A small helical binder for a STAS domain

A lone phenylalanine supplies the only large, purely hydrophobic ring in the site considered here, a helix and a neighboring loop on a STAS domain-containing protein. A 67-residue minibinder was mutated against this target, with each design built on and compared with the best so far, called the reference. All structures were computed, and each mutation's effect was inferred from how a model rated the interface, not measured.

Target sequence: MTINLPDSPSAPTVDPHWTMSHGDSAFYEIKFTQGTTLNRFLLDEIGSQYCRQNENDRIRVIVHLSGLVDVCPDVAAHLSKAPESTRLALFGNSHVDQVLSGFLMADLSTTKIAKYVTRFDDAIAFLKE

Starting binder: MKKSDIRKILEKLVKLMDETEDKKEFRKELEDILDSSEDRDPEYKRMARRAIDLLIDLYDEYKKKKK

The two are predicted to dock like this:
């Protein structure tokens, strides 16, 4: 009985490790609390919340890397199971962020579901493909 | 913070680019660091190798801009 519930895709989601919000763009943005280690359980939490807030099954998000201090080895394998329509714009501004993005994309082609970007316009372009 | 603060480790490795003269020396330093670390997890070893490859790919670009 959720047919009458107002859905607010722009409403922020609050969790001690991450937030998901709708900025000025058409796409959700994920930001991590400073000092966060990314693992498959956190990915499942984010994915579940995304699905609850979106009727569309297509995942198109901007992921800000700056809060992450580590990426567990199981993350890349978990991401490789994502639907082919998935697009993750991995947003960063340093050589360290670029290397971290490489950990996330280790088990798949970098052009399939994820791309490292340093400019917001490039993130938007990738998500619109 | 315990067993992995990969961001801090990577920050130190990027700074090592400033301290080396060329890519060959930088790779040797990275390989020595990896060989001296206590191996724990094959997955972490695979990630460390990937990090080395990514840093080597960045080396020329990093040195060009720093000059």

In the starting model, the binder's first helix met the target's loop, with I6 and R7 making backbone hydrogen bonds to target V69. Binder L10 rested against the target's helix. The binder's third helix ran across the site, from target P73, past the ring of F103, to H95.

The first design, D5T, was predicted to improve binding. In the loop before the binder's first helix, aspartate had touched only target V69. Threonine reached target D70 as well, and binder I6 gained a backbone hydrogen bond to D70, although binder R7 lost contact with target S66. Removing a negative charge beside an acidic target residue plausibly helped. This became the reference.

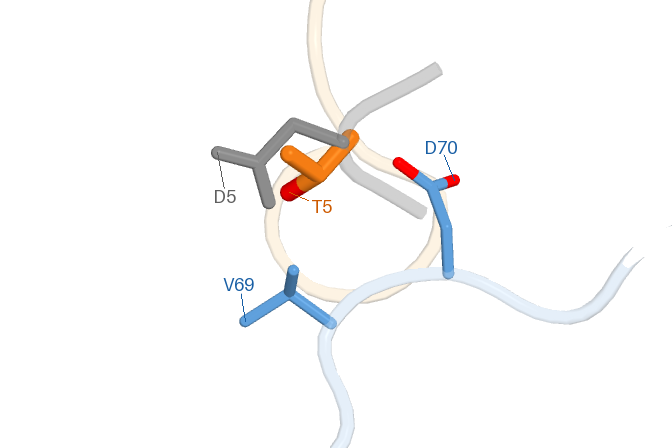
D5T beside target V69 and D70, with the old side chain in gray, the new one in orange and target residues in blue. Only one of the repeated predictions is pictured each time, with dashes for its possible hydrogen bonds; a bond that most other predictions lack is treated as absent in the text.

L54M, in the third helix, was predicted to stabilize the complex. Leucine had lain against target V99, G102 and F103. Methionine kept V99 and G102 but traded F103 for Q98, which binder L58 now touched too. Its longer, more flexible side chain may follow the target's helix more easily. The mutation was carried forward.

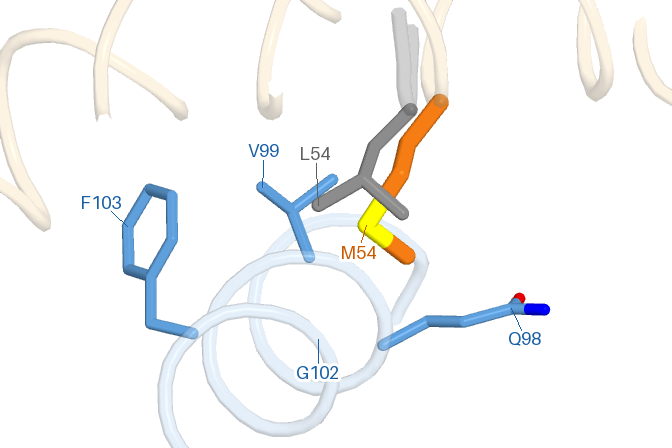
L54M with target Q98, V99, G102 and F103.

With M47K, the binder was much less likely to bind, by the model. Methionine had nestled among target V71, P73 and F103, whereas lysine only grazed F103. Other contacts went too, including the one between binder Y44 and target P73 and the hydrogen bond from binder I6 to target D70. This hydrophobic patch probably offers nothing to compensate for burying a charge, and M47 stayed.

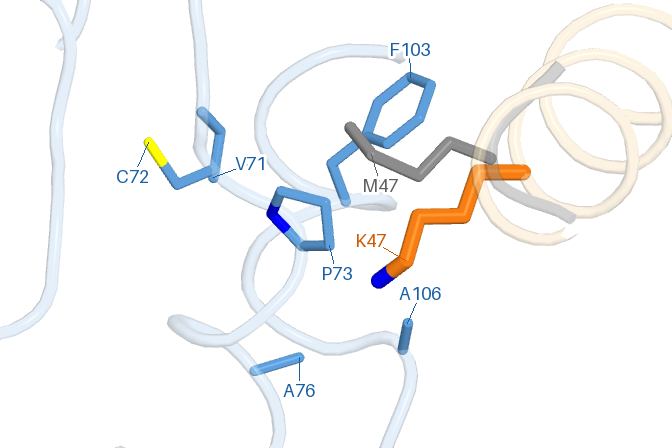
M47K among target V71, C72, P73, A76, F103 and A106.

The combination I6H/E43Y/L58S was predicted to bind worse. In the first helix, histidine kept the backbone bonds of position 6 and added a hydrogen bond to the backbone of target V71. In the third, tyrosine touched target P73 as glutamate had, while serine gave up leucine's contact with target Q98 and scarcely reached H95. Binder M47 also slipped off target V71 and P73. Lost packing may have outweighed the new bond, but no single mutation can be blamed, and none was kept.

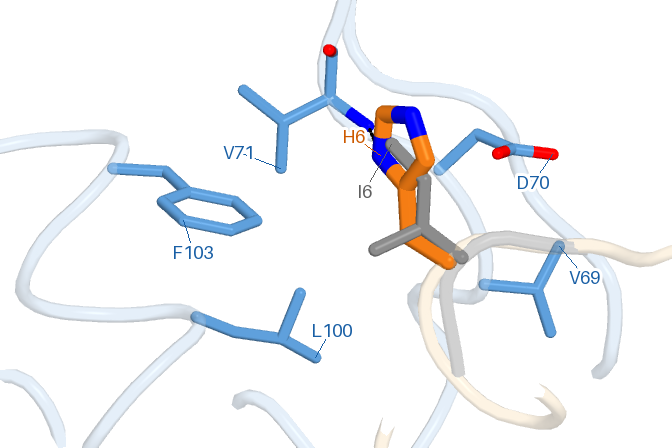
I6H with target V69, D70, V71, L100 and F103.

E43Q was predicted to impair binding severely. Glutamate had sat against target P73, but glutamine only brushed P73, D74, A77 and D107, and binder M47 lost target V71. These small shifts do not explain so large a drop. Nor is the lost charge a sufficient answer, since the design containing E43Y also removed it and suffered less. The reference was unchanged.

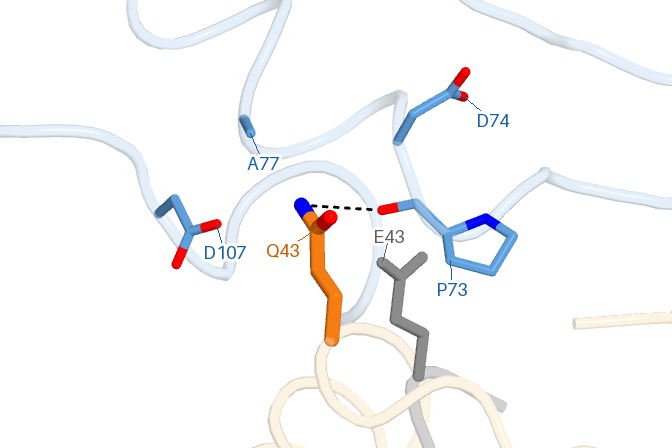
E43Q near target P73, D74, A77 and D107.

The model rated L55I, also in the third helix, far less likely to bind. Both side chains touched target V99, but their neighbors changed: binder M54 moved from target Q98 to F103, and binder L58 lost target H95. Isoleucine branches closer to the backbone than leucine, which may have disturbed how the helix sat against the target. Leucine was retained.

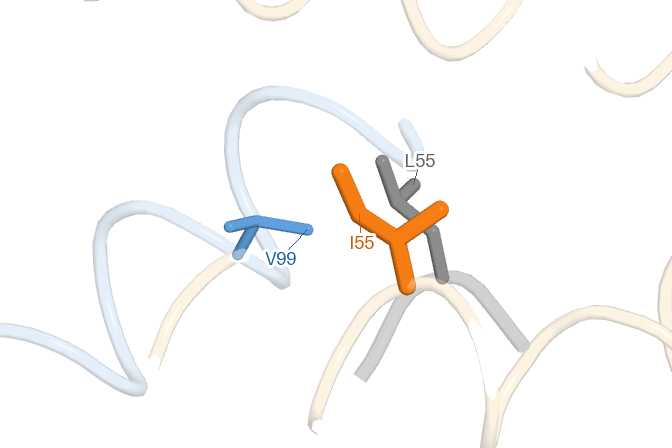
L55I beside target V99.

R7L was predicted to destabilize the complex greatly. From the first helix, arginine had formed a salt bridge with target D97, hydrogen-bonded to the backbone of target L65, L68 and V69, and leaned on V69 and V96. With leucine, the model could not place the binder reliably. A leucine side chain has neither charge nor hydrogen-bond donors, so the mutation likely removed an anchor that engaged the target's loop and helix together. It was discarded.

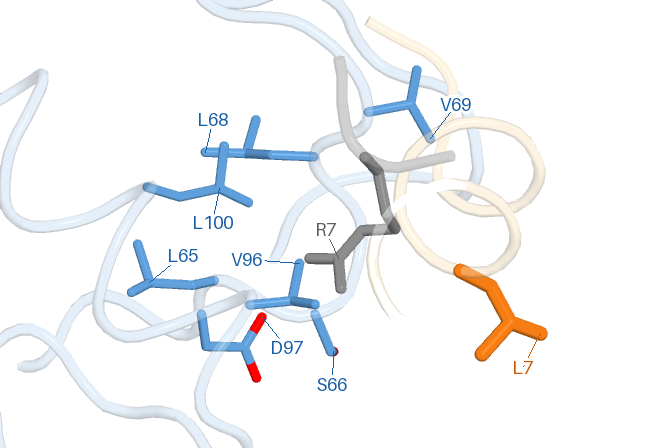
R7L laid onto the reference's pose, with target L65, S66, L68, V69, V96, D97 and L100.

Together, I6M/E11D/Y44E gave a design predicted to bind much worse. Methionine kept the backbone bonds at position 6 and extended to target V71, L100 and F103. Binder position 11 only skimmed target V96 with either acid. At position 44, glutamate found no lasting partner where tyrosine had met target P73, and farther along binder M54 and L58 lost target Q98 and H95, respectively. Aromatic rings pair well with proline, making Y44E a reasonable suspect, though it was not tested alone. The reference stood.

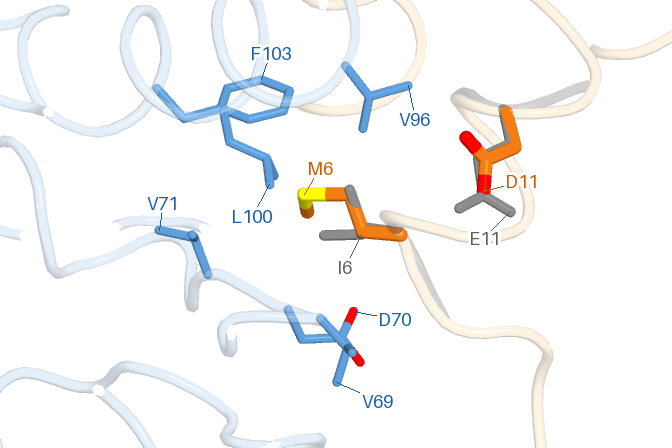
I6M and E11D with target V69, D70, V71, V96, L100 and F103.

For I6F/Y44V/L58Y, the prediction was strongly impaired binding. Phenylalanine, like methionine, reached target V71, L100 and F103. However, valine lost the contact with target P73, tyrosine at 58 held neither target H95 nor Q98, and binder M54 also left Q98. Extra contact at position 6 apparently could not make up for losses at both ends of the third helix's binding face, or was itself a poor fit. All three mutations were dropped.

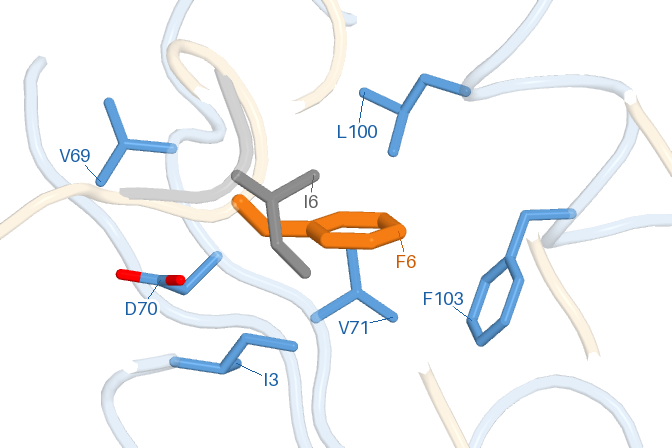
I6F with target residues including V69, D70, V71, L100 and F103.

A51L made binding much less likely, by the model. This alanine in the third helix had sat directly against target F103. Leucine lost that contact and only grazed target V99, while binder M54 shifted from target Q98 and V99 to F103, and binder L58 lost Q98. There seems to be room here for little more than a methyl group, so a larger side chain may wedge the helices apart. Alanine stayed.

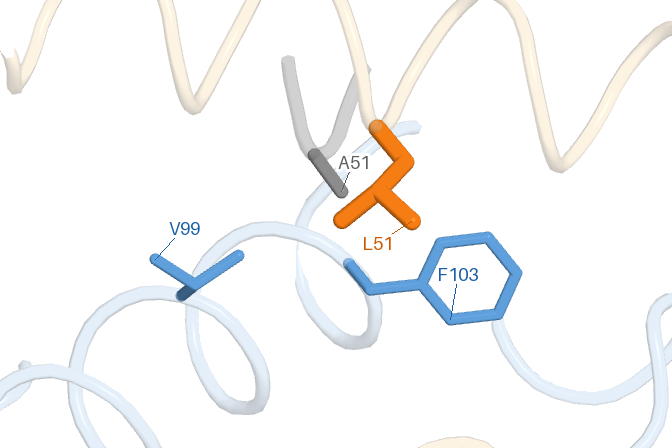
A51L with target V99 and F103.

T20A/L58I/Y62E was predicted to bind better. Position 20, in a binder loop, had no consistent contact with the target before or after. Isoleucine at 58 preserved leucine's contacts with target H95 and Q98. Glutamate at 62 still touched H95, as tyrosine had, and added a hydrogen bond to it, a natural pairing for a carboxylate and a histidine ring. In the first helix, binder V14 now met target H95 and V96, and binder M17 met H95. Closer enclosure of that histidine is a plausible cause, but the credit belongs to the set, which became the new reference.

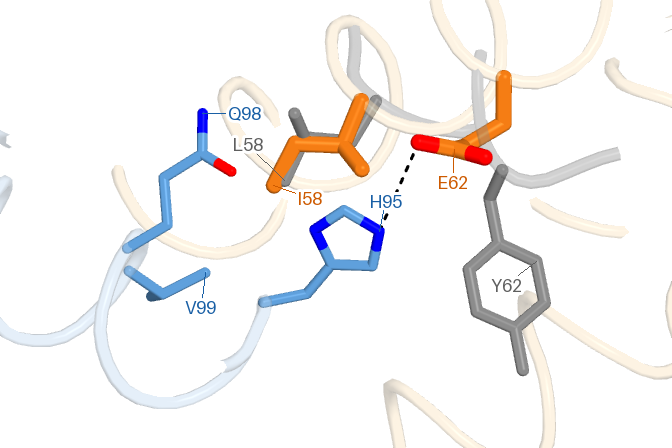
L58I and Y62E with target H95, Q98 and V99.

On its own, I6L was predicted to impair binding. Leucine kept the backbone bond to target V69 and the contacts with D70 and F103, and added L100, but the hydrogen bond to D70 disappeared. Binder M47 lost target V71, and binder R50 lost its hydrogen bond to the backbone of target G102. Reaching farther toward the target's helix may have come at the expense of these interactions, and isoleucine remained.

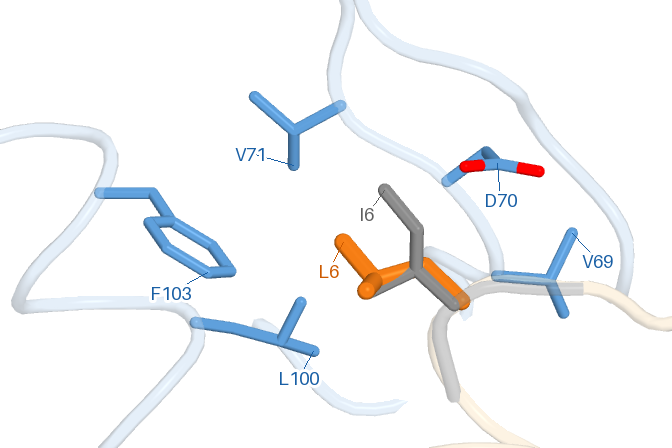
I6L with target V69, D70, V71, L100 and F103.

A large predicted destabilization of the complex followed from L10K. Leucine had covered target V96, V99 and L100 from the first helix, and with lysine the model found no dependable arrangement of the two proteins. As at position 47, the likely problem was a charged group facing a hydrophobic surface. The mutation was not kept.

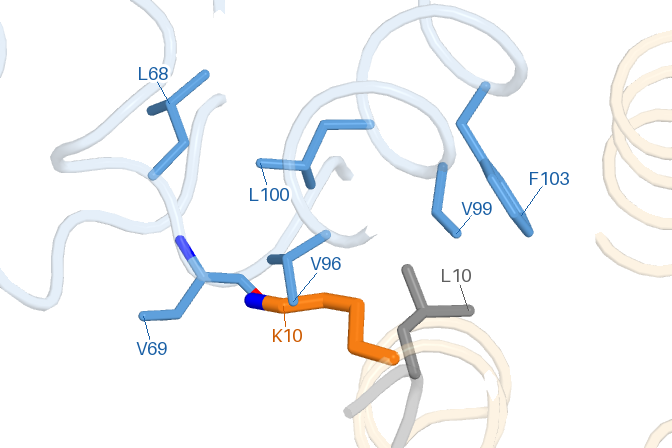
L10K with target L68, V69, V96, V99, L100 and F103.

K64R left predicted binding about the same. Neither lysine nor arginine engaged the target consistently from this spot near the end of the third helix, and the only added contact was between binder T5 and target D70. That fits an exchange of one positive side chain for another away from the interface. The reference kept its lysine.

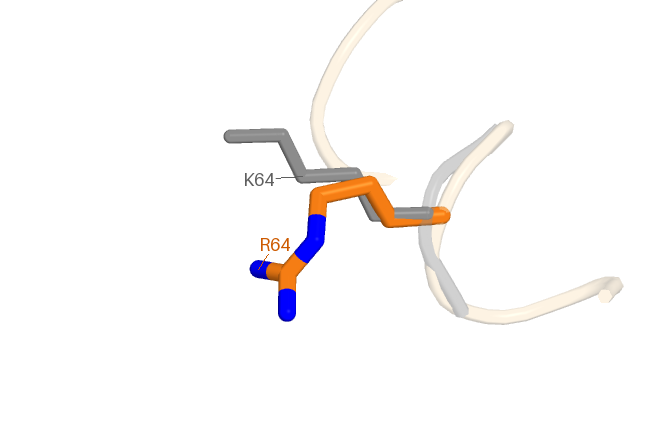
K64R, with no target residue near enough to be drawn.

The A51V design was predicted to bind far worse. Valine maintained contact with target F103 and added V99, yet binder M47 lost target V71, and binder R50 lost both its hydrogen bond and its packing with target G102. Taken with A51L, this suggests that even modest extra bulk at position 51 keeps its neighbors from settling onto the target. Alanine was again retained.

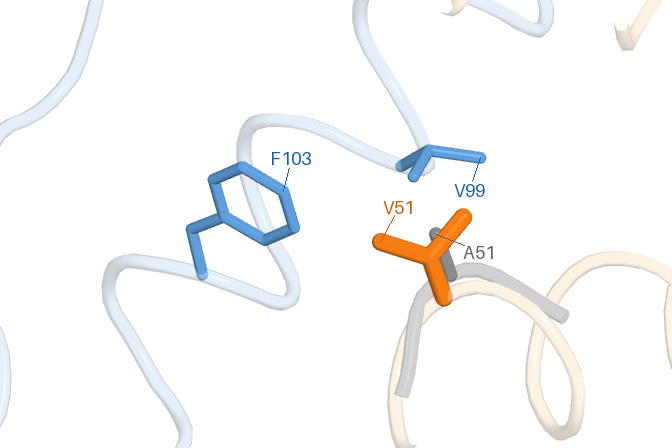
A51V with target V99 and F103.

By the model, V14S made the binder less likely to bind. Valine in the first helix had rested on target H95 and V96, which serine hardly reached. Binder M17 also lost H95, and binder R50 let go of target G102. A small polar side chain probably cannot cover this edge of the hydrophobic patch, and valine stayed.

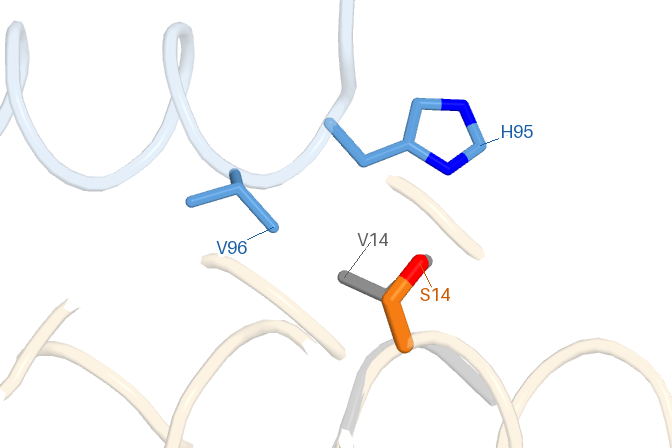
V14S beside target H95 and V96.

E62W was predicted to destabilize the complex. Tryptophan still lay against target H95, but glutamate's hydrogen bond was gone, with no contact changes elsewhere. This suggests that the histidine is better served here by a hydrogen-bond acceptor than by a large aromatic surface. The mutation was set aside.

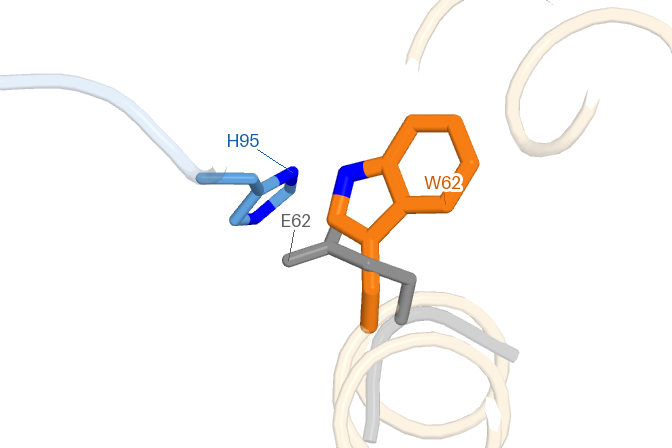
E62W beside target H95.

The best design overall was the reference carrying D5T/T20A/L54M/L58I/Y62E. It was predicted to bind far better than the starting binder, and its interface was modelled with confidence.

Final binder: MKKSTIRKILEKLVKLMDEAEDKKEFRKELEDILDSSEDRDPEYKRMARRAIDMLIDIYDEEKKKKK

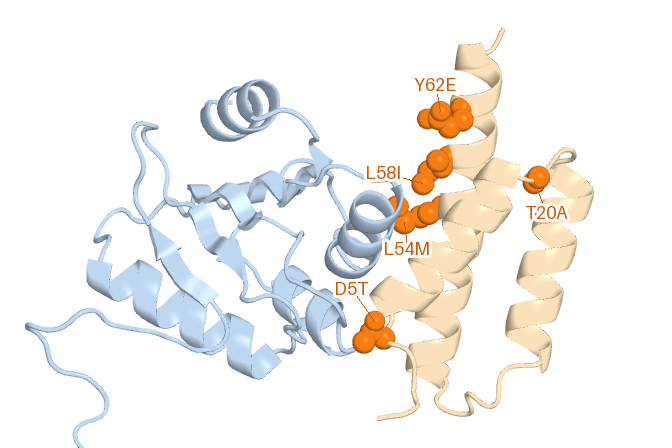
The whole final complex, with the target in pale blue, the binder in pale orange and side chains that differ from the start as orange spheres.

Against this target, the predictions favor a polar anchor beside a closely fitted hydrophobic center. The anchor is binder R7, which pairs with target D97 and bonds to the backbone of the target's loop, supported by isoleucine at 6 and threonine rather than aspartate at 5. The center covers target V96, V99, L100 and F103, using leucines at binder positions 10 and 55, methionines at 47 and 54, and a small alanine at 51. At one edge, the favored design keeps binder E43 and Y44 against target P73, with binder R50 bonding to the backbone of target G102 nearby. At the other, it surrounds target H95 with hydrophobic side chains at binder positions 14, 17 and 58 and a hydrogen-bonding glutamate at 62.

The predictions argue against lysine at binder positions 10 or 47, a hydrophobic replacement for R7, added bulk at 51, serine at 14 and tryptophan at 62. Even conservative-looking swaps such as I6L, E43Q and L55I were unfavorable, and touching more of the target was no assurance of better predicted binding when neighboring residues lost their hold.